# Antibody Fv variants against a DUF6527 family protein

The target is a DUF6527 family protein from Pseudomonadota.

Target sequence (residues carry no prefix): MLPPRRITIVEADTPPLRLPWRNLVLAREGNEDWAVAFRCPCGCGTRLELMVLQEVKPNWSISIEQGGRPTLSPSIWLKSGCKSHFWLRNGKVIWI

Starting Fv (H: heavy, L: light, each numbered sequentially): VH: QVQLVQSGAEVKKPGSSVKVSCKASGGSFNNDRISWVRQAPGQGLEYLGWIIQALGRAKYNEKFKGRVTITADKSTSTAYMELSSLRSEDTAVYYCAREEREDYQVWTLAYWGQGTMVTVSS VL: DVVMTQSPLSLPVTLGQPASISCRSSQSLLYSKTYSYLYWFQQRPGQSPRRLIYKASNRYSGVPDRFSGSGSGTDFTLKISRVEAEDVGVYYCMQSYTRPLTFGQGTKLEIK

Predicted complex (target, then binder):
């Protein structure tokens, strides 16, 4: 049983290219959230980058729950590679 | 299909400014970074900076800090690069290029415009 | 800045023969055991650059399978198994590991 994933915020407009194993990195510059990045939870190691800027499409909304646990909406659905399809809710991956 | 069409060639005097346009068609102008790269005659490629149109915020190669301004116009799907205080060594072909996003992955400089020759001479 | 060094800078090749271009970075481009932030571009005479290889060894859609990339860390190679007339041009490697993005000097491939 693994602990919930957590999010780290960096002062930047782009998430770092190097990512932690399980946790997410949110790029925040001033009061603007730009993008979140993390490794695909299936274990393939693929760097996933989701725009959280509401002005661009597609975009994701992100909320940070108690304990720094992220929630992303909508789900993440890779169309190639590992083809993972999941929700991230309260730091937990929910497979579809 | 993604296409990037740039403005025409320009001849400028030292000390002046040039503004190159890059009009995107197909794909998602608002969502992707538009980058600018230049190539002096017979030389290699040199990165200038980038912008995301949706926020109108640009980032620059520090080498050009203070001389390069990158902007965008959402209503026309057009990005602009302006280089001020021109010198003869700024003579180059200026390219815009766009990233590709697919399956949450990003590929840098995936699509290129045709280039704009800027000649700086007295 | 990360310095990208290509060799050779000029590469005359007979049609139908293989070609090999080296690219070396001044620091490691490894993201993970399997990924290096290294790209290859082709610039045909009079044209803008076009994408060939991403993450050291992966061909973009539409790139002929005679092109292959290899290498990891600091040393990378682009190979063309059988050179065709349309392969004439300048080939660039580029790192996207850190900013600013930097390119190799280019390798001019010519048919002799």
């Amino acid at each position: 049983m693994l602990p919930p994933r957590r999010i780290t915020i960096v002062e930047a407009d782009t998430p770092p290219l190097r990512l932690p194993w399980r946790n997410l990195v949110l790029a925040r510059e001033g009061n603007e959230d730009w993008a979140v990045a993390f490794r695909c939870p299936c274990g393939c190691g693929t760097r996933l980058e989701l725009m959280v800027l509401q002005e661009v499409k597609p975009n994701w909304s992100i909320s940070i729950e108690q304990g720094g646990r992220p929630t992303l909406s909508p789900s993440i659905w890779l169309k190639s590679g590992c083809k993972s399809h999941f929700w991230l809710r309260n730091g937990k991956v929910i497979w579809i | 299909q993604v296409q990037l069409v740039q403005s025409g060639a320009e001849v400028k005097k030292p000390g002046s400014s040039v503004k190159v346009s890059c009009k995107a068609s197909g794909g998602s102008f608002n969502n992707d970074r538009i980058s600018w790269v230049r190539q002096a005659p017979g030389q290699g490629l040199e990165y200038l900076g980038w912008i995301i149109q949706a926020l109108g915020r640009a980032k620059y190669n520090e080498k050009f800090k203070g001389r390069v301004t990158i902007t965008a116009d959402k209503s026309t799907s057009t990005a602009y690069m302006e280089l001020s205080s021109l010198r003869s060594e700024d003579t180059a072909v200026y390219y815009c290029a766009r990233e590709e996003r697919e399956d949450y992955q990003v590929w840098t400089l995936a699509y290129w415009g045709q280039g704009t020759m800027v000649t700086v001479s007295s | 800045d990360v310095v990208m060094t290509q060799s050779p800078l000029s590469l005359p090749v007979t049609l139908g023969q293989p070609a090999s271009i080296s690219c070396r970075s001044s620091q490691s481009l490894l993201y993970s055991k399997t990924y290096s932030y290294l790209y290859w571009f082709q610039q045909r005479p009079g044209q803008s650059p076009r994408r060939l290889i991403y993450k050291a060894s992966n061909r973009y859609s539409g790139v002929p399978d005679r092109f292959s990339g290899s290498g990891s860390g600091t040393d990378f190679t682009l190979k063309i198994s059988r050179v065709e007339a349309e392969d004439v041009g300048v080939y660039y490697c580029m790192q996207s590991y850190t900013r600013p993005l930097t390119f190799g000097q280019g390798t001019k491939l010519e048919i002799k």

All structures and binding outcomes described here are computed predictions, and none has been measured.

## Contacts from CDR-H2, CDR-H3 and the light chain

H:K59E/L:Y37F/L:R99D is predicted to bind much more weakly than the starting design. In the start, H:K59 in CDR-H2 forms salt bridges with the target's D13 and E29, L:Y37 in CDR-L1 rests against L17, and L:R99 in CDR-L3 grazes D13 and T14. The variant cannot be placed reliably, so its contacts are unknown. Carboxylates near D13 could plausibly repel it, although the substitutions are not tested separately here.

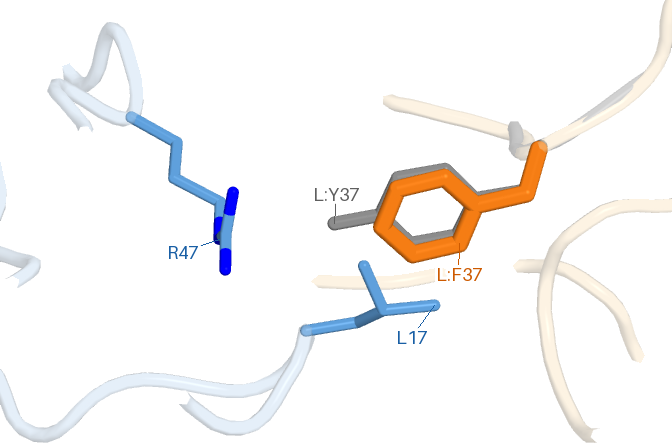
L:Y37F near target L17 and R47, with the variant overlaid on the earlier pose, the old side chain in gray, the new in orange and target residues in blue. Here and below, any dashes link polar atoms that lie close in one sampled model; the description keeps to bonds found in a majority of the models.

H:K59L/L:Y37H underperforms the start in silico, again without a dependable pose. Leucine cannot replace the lysine's salt bridges to D13 and E29, and histidine offers L17 a smaller, more polar ring than tyrosine. Either change could contribute.

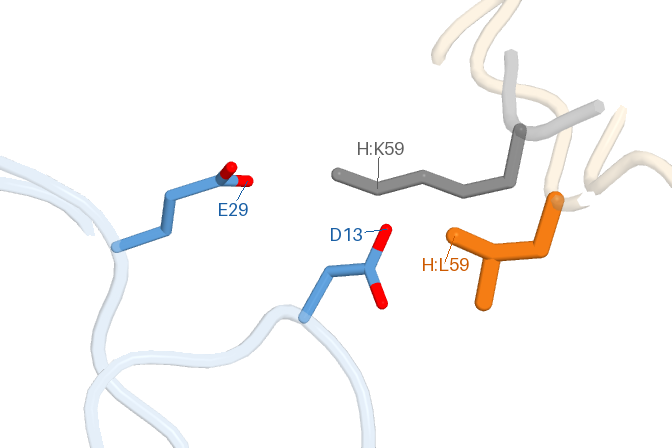
H:K59L beside target D13 and E29.

With H:R57K/H:Y104R, predicted binding is greatly reduced. H:R57 in CDR-H2 pairs with E29 and E32 and lies against W34. H:Y104 in CDR-H3 nestles among L48, L50, W60, I76, W77 and L78, hydrogen bonding to the backbones of E49 and W77. The variant's pose is uncertain, but placing a charged arginine in such nonpolar surroundings is probably costly.

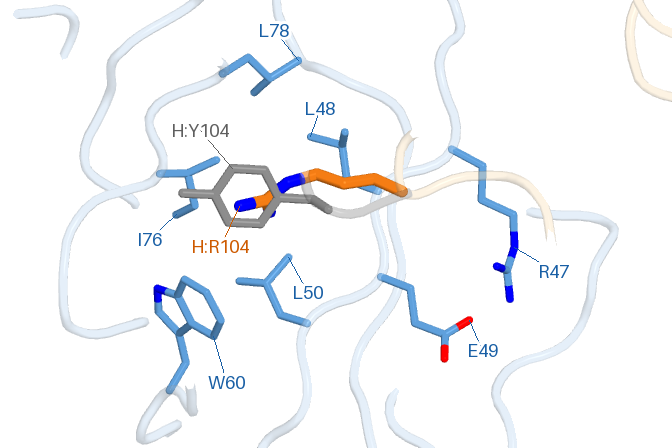
H:Y104R, overlaid on the earlier pose, among target R47, L48, E49, L50, W60, I76 and L78.

## Around target V56, W34 and L17

H:N31D leaves predicted binding essentially unchanged. This CDR-H1 side chain moves its contact from V56 to the neighbouring K57, while L:Y31 loses its contact with L17. An aspartate beside a lysine looks complementary but brings no clear net gain, and the start remains the incumbent.

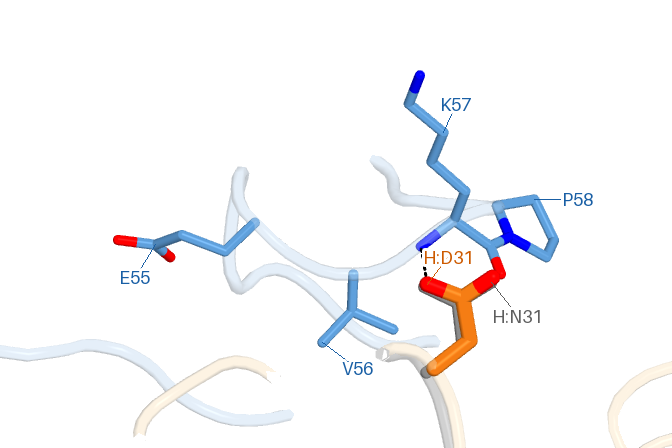
H:N31D next to target E55, V56, K57 and P58.

H:N31D/H:I52L outperforms the start in silico and becomes the incumbent. H:D31 now only brushes V56 and K57, and H:L52 in CDR-H2 sits against W34 as the isoleucine does. Elsewhere, H:R33 gains a hydrogen bond to the D13 backbone and L:R99 gains a salt bridge with D13. Since H:N31D alone is neutral, the gain points to H:I52L, at least in this pairing. Leucine branches farther from the backbone, which may let the Fv settle more comfortably against W34.

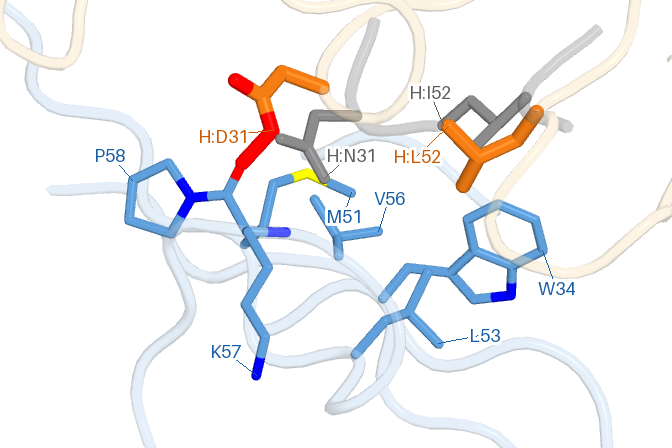
H:I52L and H:N31D with target W34, M51, L53, V56, K57 and P58.

L:Y37F alone is a much poorer predicted binder than the new incumbent. The tyrosine both touches L17 and hydrogen bonds to its backbone, whereas phenylalanine keeps only the nonpolar contact. L:Y97 picks up L17, but the H:R33 bond to the D13 backbone disappears, as do the contacts of H:V106 with E49 and L:Y31 with R18. Only a hydroxyl has been removed, which suggests that it helps position the light chain on this target loop.

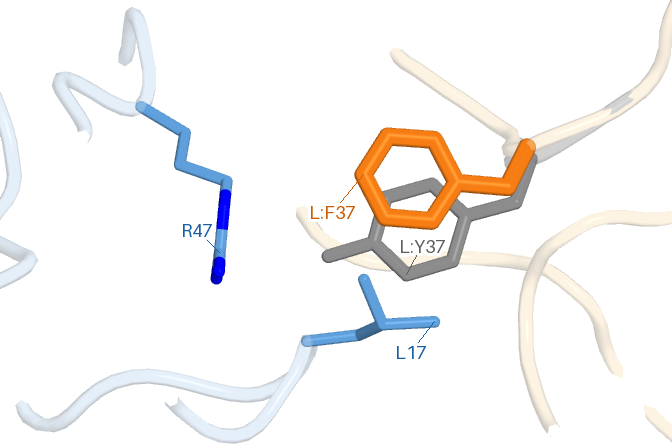
L:Y37F near target L17 and R47, with the old binder overlaid on the new pose.

H:Q53P/H:L55V/L:L30Q is predicted to bind more tightly, and all three substitutions are carried forward. In CDR-H2, the smaller H:V55 keeps the leucine's contacts with W34, L53 and E55. Neither H:53 nor L:30 engages the target consistently, before or after. H:D31 gains contact with K57, and L:Y35 forms a hydrogen bond to T46. Proline may steady CDR-H2, but the benefit cannot be assigned to any one substitution.

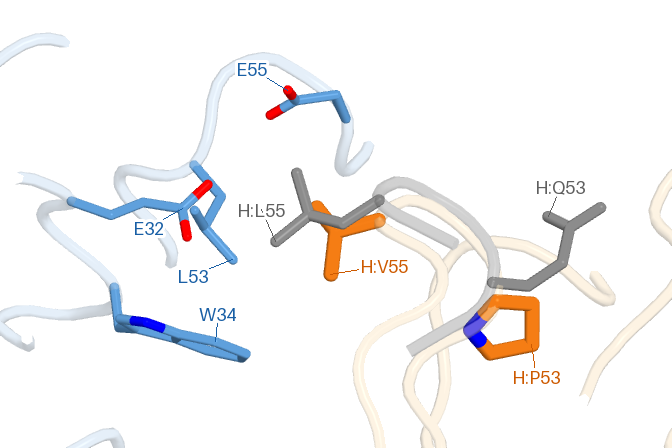
H:L55V and H:Q53P with target E32, W34, L53 and E55.

## CDR-H3 and the charged contacts

H:D103G/L:R99A is far less likely to bind than the incumbent, by the model. H:D103 lies against L78 and K79 and hydrogen bonds to the backbones of K79 and S80, as well as to the S80 side chain. L:R99 pairs with D13. Neither glycine nor alanine maintains a target contact, and the H:R101 salt bridge to E49 also goes. A new bond from H:Q105 to the R47 backbone apparently cannot offset polar losses at two separate sites.

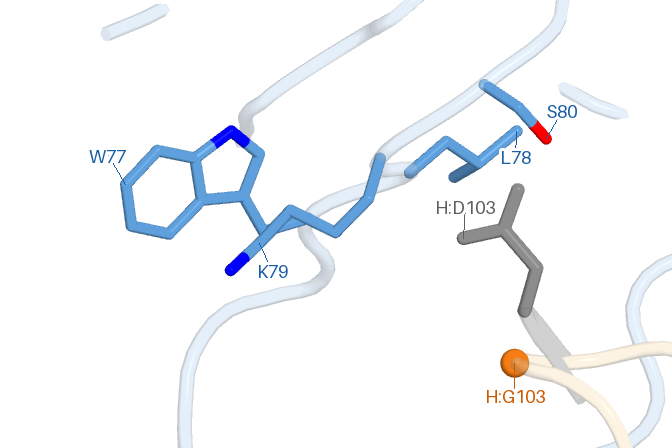
H:D103G beside target W77, L78, K79 and S80.

Predicted binding is also sharply reduced by H:R57S/H:R101H. Serine gives up the salt bridges to E29 and E32 and scarcely reaches W34. In CDR-H3, histidine retains neither the arginine's salt bridge to E49 nor its contact with M51. Both replacements are shorter and largely uncharged, which probably leaves these acidic strand residues without suitable partners.

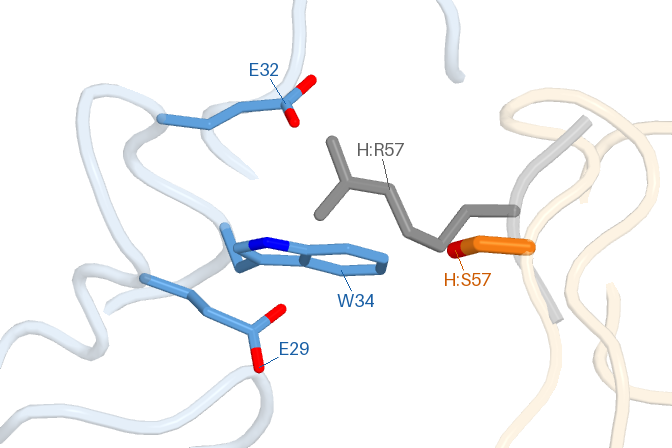
H:R57S with target E29, E32 and W34.

H:W107Y is a much better predicted binder and takes over as the incumbent. Neither ring at this CDR-H3 position makes a lasting contact with the target. L:R99 gains a hydrogen bond to T14, while H:K59 no longer presses against D13, nor L:Y97 against R18. These shifts do not explain so large an effect. The smaller ring may fit better within the Fv and so help shape the binding loops.

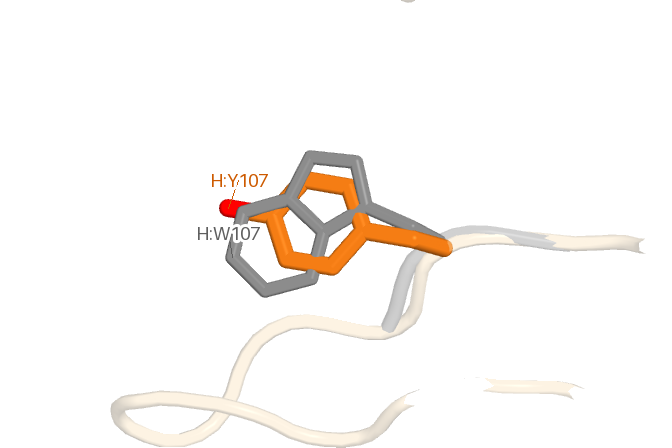
H:W107Y, with no target residue close enough to be drawn.

H:D31Q/H:W50V/H:Y104F underperforms this incumbent in silico by a wide margin. Glutamine loses the aspartate's hydrogen bond to the K57 backbone and only skims that loop. Valine at H:50 in CDR-H2 falls short of D13 and W34, both of which the tryptophan touches. H:F104 keeps most of the nonpolar contacts and the backbone bond to E49 but, lacking a hydroxyl, loses the bond to W77. Each substitution removes something, so their shares of the loss are unknown.

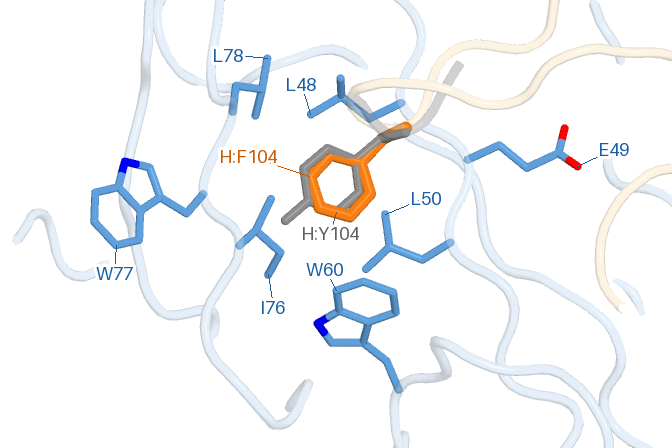
H:Y104F among target L48, E49, L50, W60, I76, W77 and L78.

## The W34 and E49 strands and the D13 to L17 stretch

H:L52I/H:R57K/H:R101V is predicted to bind far more weakly. Leucine's close contacts with W34 and V56 become marginal with isoleucine. H:K57 forms salt bridges with E29 and E32, where the incumbent's arginine pairs only with E32, but it no longer lies against W34. H:V101 loses both E49 and M51. Keeping a positive charge at H:57 is evidently not enough to sustain this combination.

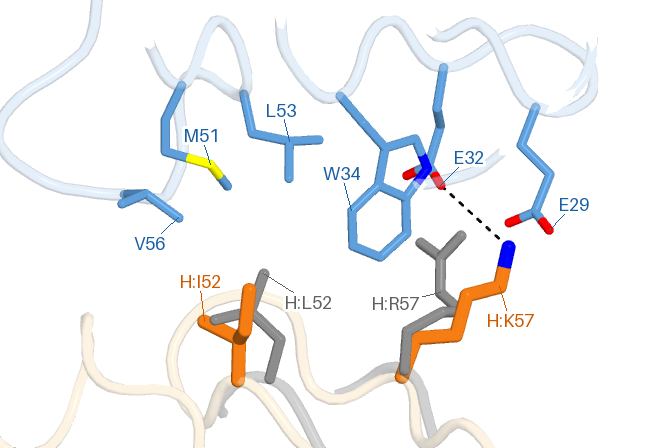
H:L52I and H:R57K with target E29, E32, W34, M51, L53 and V56.

The single substitution L:Y37L greatly reduces predicted binding. Leucine only grazes L17, L:Y97 loses L17 too, and the L:R99 salt bridge to D13 breaks, although some contacts appear elsewhere, including a backbone hydrogen bond from L:Y31 to R39. Together with L:Y37F, this suggests that a merely hydrophobic side chain is insufficient. The tyrosine's hydrogen bond to L17 is not seen in this incumbent, however, so that bond may be only part of the explanation.

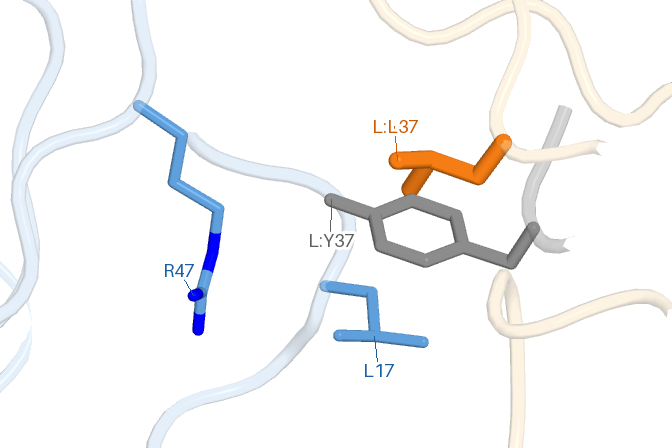
L:Y37L near target L17 and R47.

By the model, H:L52I/H:R101M/L:S96G is much less likely to bind. Isoleucine again loosens the contacts with W34 and V56. Methionine has much of arginine's length but no charge, and it merely brushes E49 while losing M51. L:96 in CDR-L3 touches L17 only lightly as either serine or glycine. The direct losses lie in the heavy chain, though added flexibility from glycine could also matter.

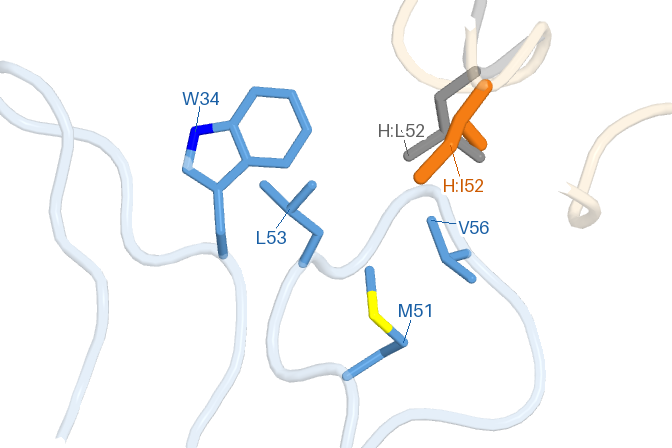
H:L52I with target W34, M51, L53 and V56.

H:W50F/L:Y37L/L:R99K makes a far poorer predicted binder. Phenylalanine keeps D13 but loses W34, while L:L37 still meets L17 in this model. Lysine at L:99 preserves the charge, yet reproduces neither the salt bridge to D13 nor the hydrogen bond to T14. Arginine's broad guanidinium group may be better at spanning both, but L:Y37L is damaging alone and could account for much of the result.

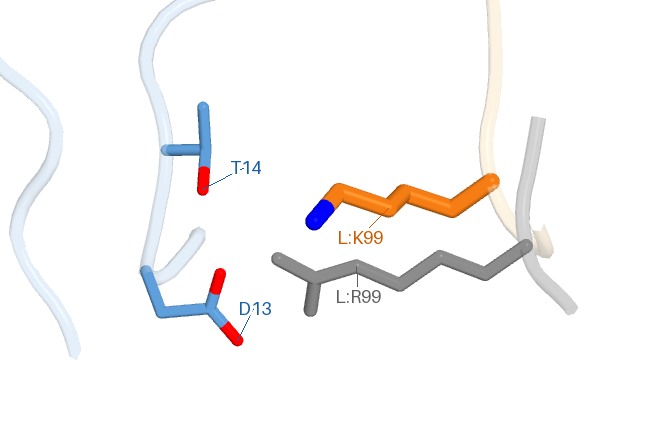
L:R99K beside target D13 and T14.

## CDR-H3, CDR-H1 and the light-chain periphery

H:D103Y/L:Q30S/L:Y97F strongly underperforms in silico. In the incumbent, H:D103 hydrogen bonds to K79 and S80, L:Y97 rests on L17, and L:Q30 has no regular target partner. No trustworthy pose emerges for the variant. A bulky tyrosine seems ill suited to a loop that accommodates a compact carboxylate, but this remains an inference.

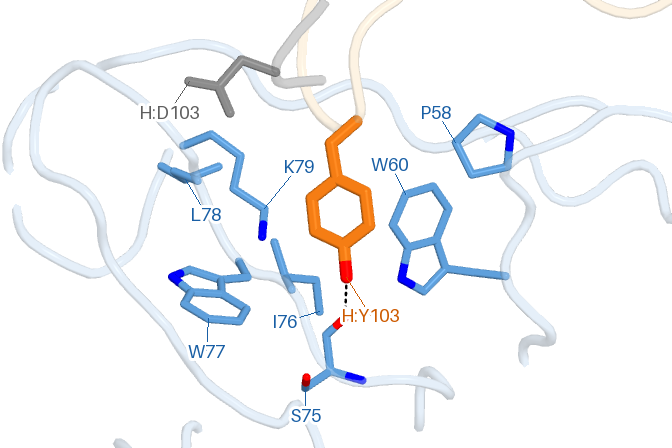
H:D103Y with target P58, W60, S75, I76, W77, L78 and K79.

H:R101A is predicted to bind much more weakly. Trimming the side chain to a methyl group removes the E49 salt bridge and the M51 contact, and H:L52 also slips off V56. This variant isolates H:101 and agrees with the combinations containing histidine, valine or methionine there. The site appears to favor reach and positive charge together.

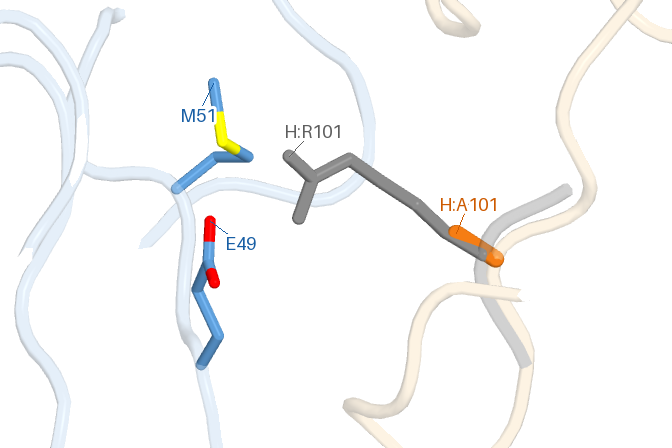
H:R101A with target E49 and M51.

With H:D31N/L:Y60A, predicted binding is reduced, and the incumbent stays. Asparagine keeps the aspartate's contacts with V56 and K57, including the backbone hydrogen bond. L:60 in CDR-L2 has no persistent target contact in either form. H:L52 loses V56 and H:K59 gains closer contact with D13, but the contacts give no clear explanation. Lost charge near K57 or an indirect effect of removing the tyrosine could contribute.

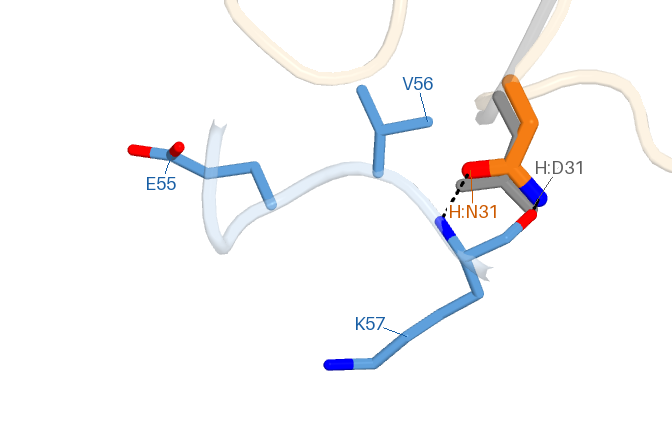
H:D31N next to target E55, V56 and K57.

## The whole interface

The best design overall carries H:N31D/H:I52L/H:Q53P/H:L55V/H:W107Y/L:L30Q and is predicted to bind much more tightly than the start, with a confidently modelled interface.

Final Fv: VH: QVQLVQSGAEVKKPGSSVKVSCKASGGSFNDDRISWVRQAPGQGLEYLGWILPAVGRAKYNEKFKGRVTITADKSTSTAYMELSSLRSEDTAVYYCAREEREDYQVYTLAYWGQGTMVTVSS VL: DVVMTQSPLSLPVTLGQPASISCRSSQSLQYSKTYSYLYWFQQRPGQSPRRLIYKASNRYSGVPDRFSGSGSGTDFTLKISRVEAEDVGVYYCMQSYTRPLTFGQGTKLEIK

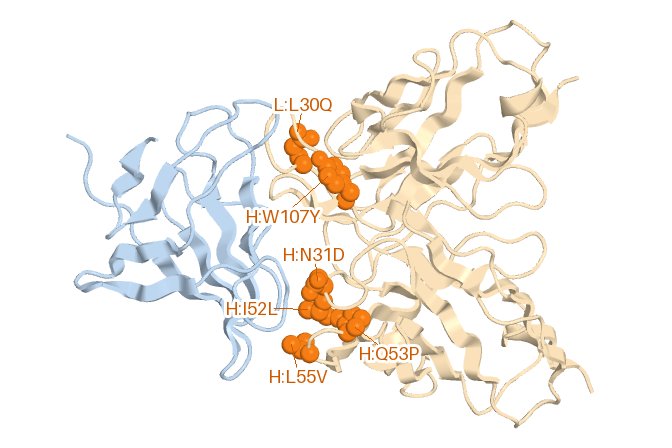
The final complex, with the target in pale blue, the binder in pale orange and the side chains that differ from the start as orange spheres.

The predictions favor a binder that meets the target's acidic residues with long, positive side chains. The clearest case is arginine at H:101, facing E49 and M51. H:R33, H:R57, H:K59 and L:R99 cover D13, E29 and E32, although their support comes from modelled contacts or combined substitutions. On the same kind of evidence, the K79 and S80 loop suits a compact hydrogen-bond acceptor, aspartate at H:103.

Among the aromatic positions, single substitutions favor tyrosine at L:37, against L17, over phenylalanine or leucine. The models also support tyrosine at H:104, which combines nonpolar contacts with a bond to the W77 backbone. Around W34 they favor tryptophan at H:50 and leucine over isoleucine at H:52, with valine accommodated at H:55. Away from direct contact, tyrosine is strongly preferred to tryptophan at H:107.

The predictions argue against shortening or neutralizing the basic residues, placing acids near D13, putting charge at H:104, or replacing H:D103 with glycine or a bulky ring. Even conservative substitutions deserve caution when they remove a hydroxyl or move a branch point.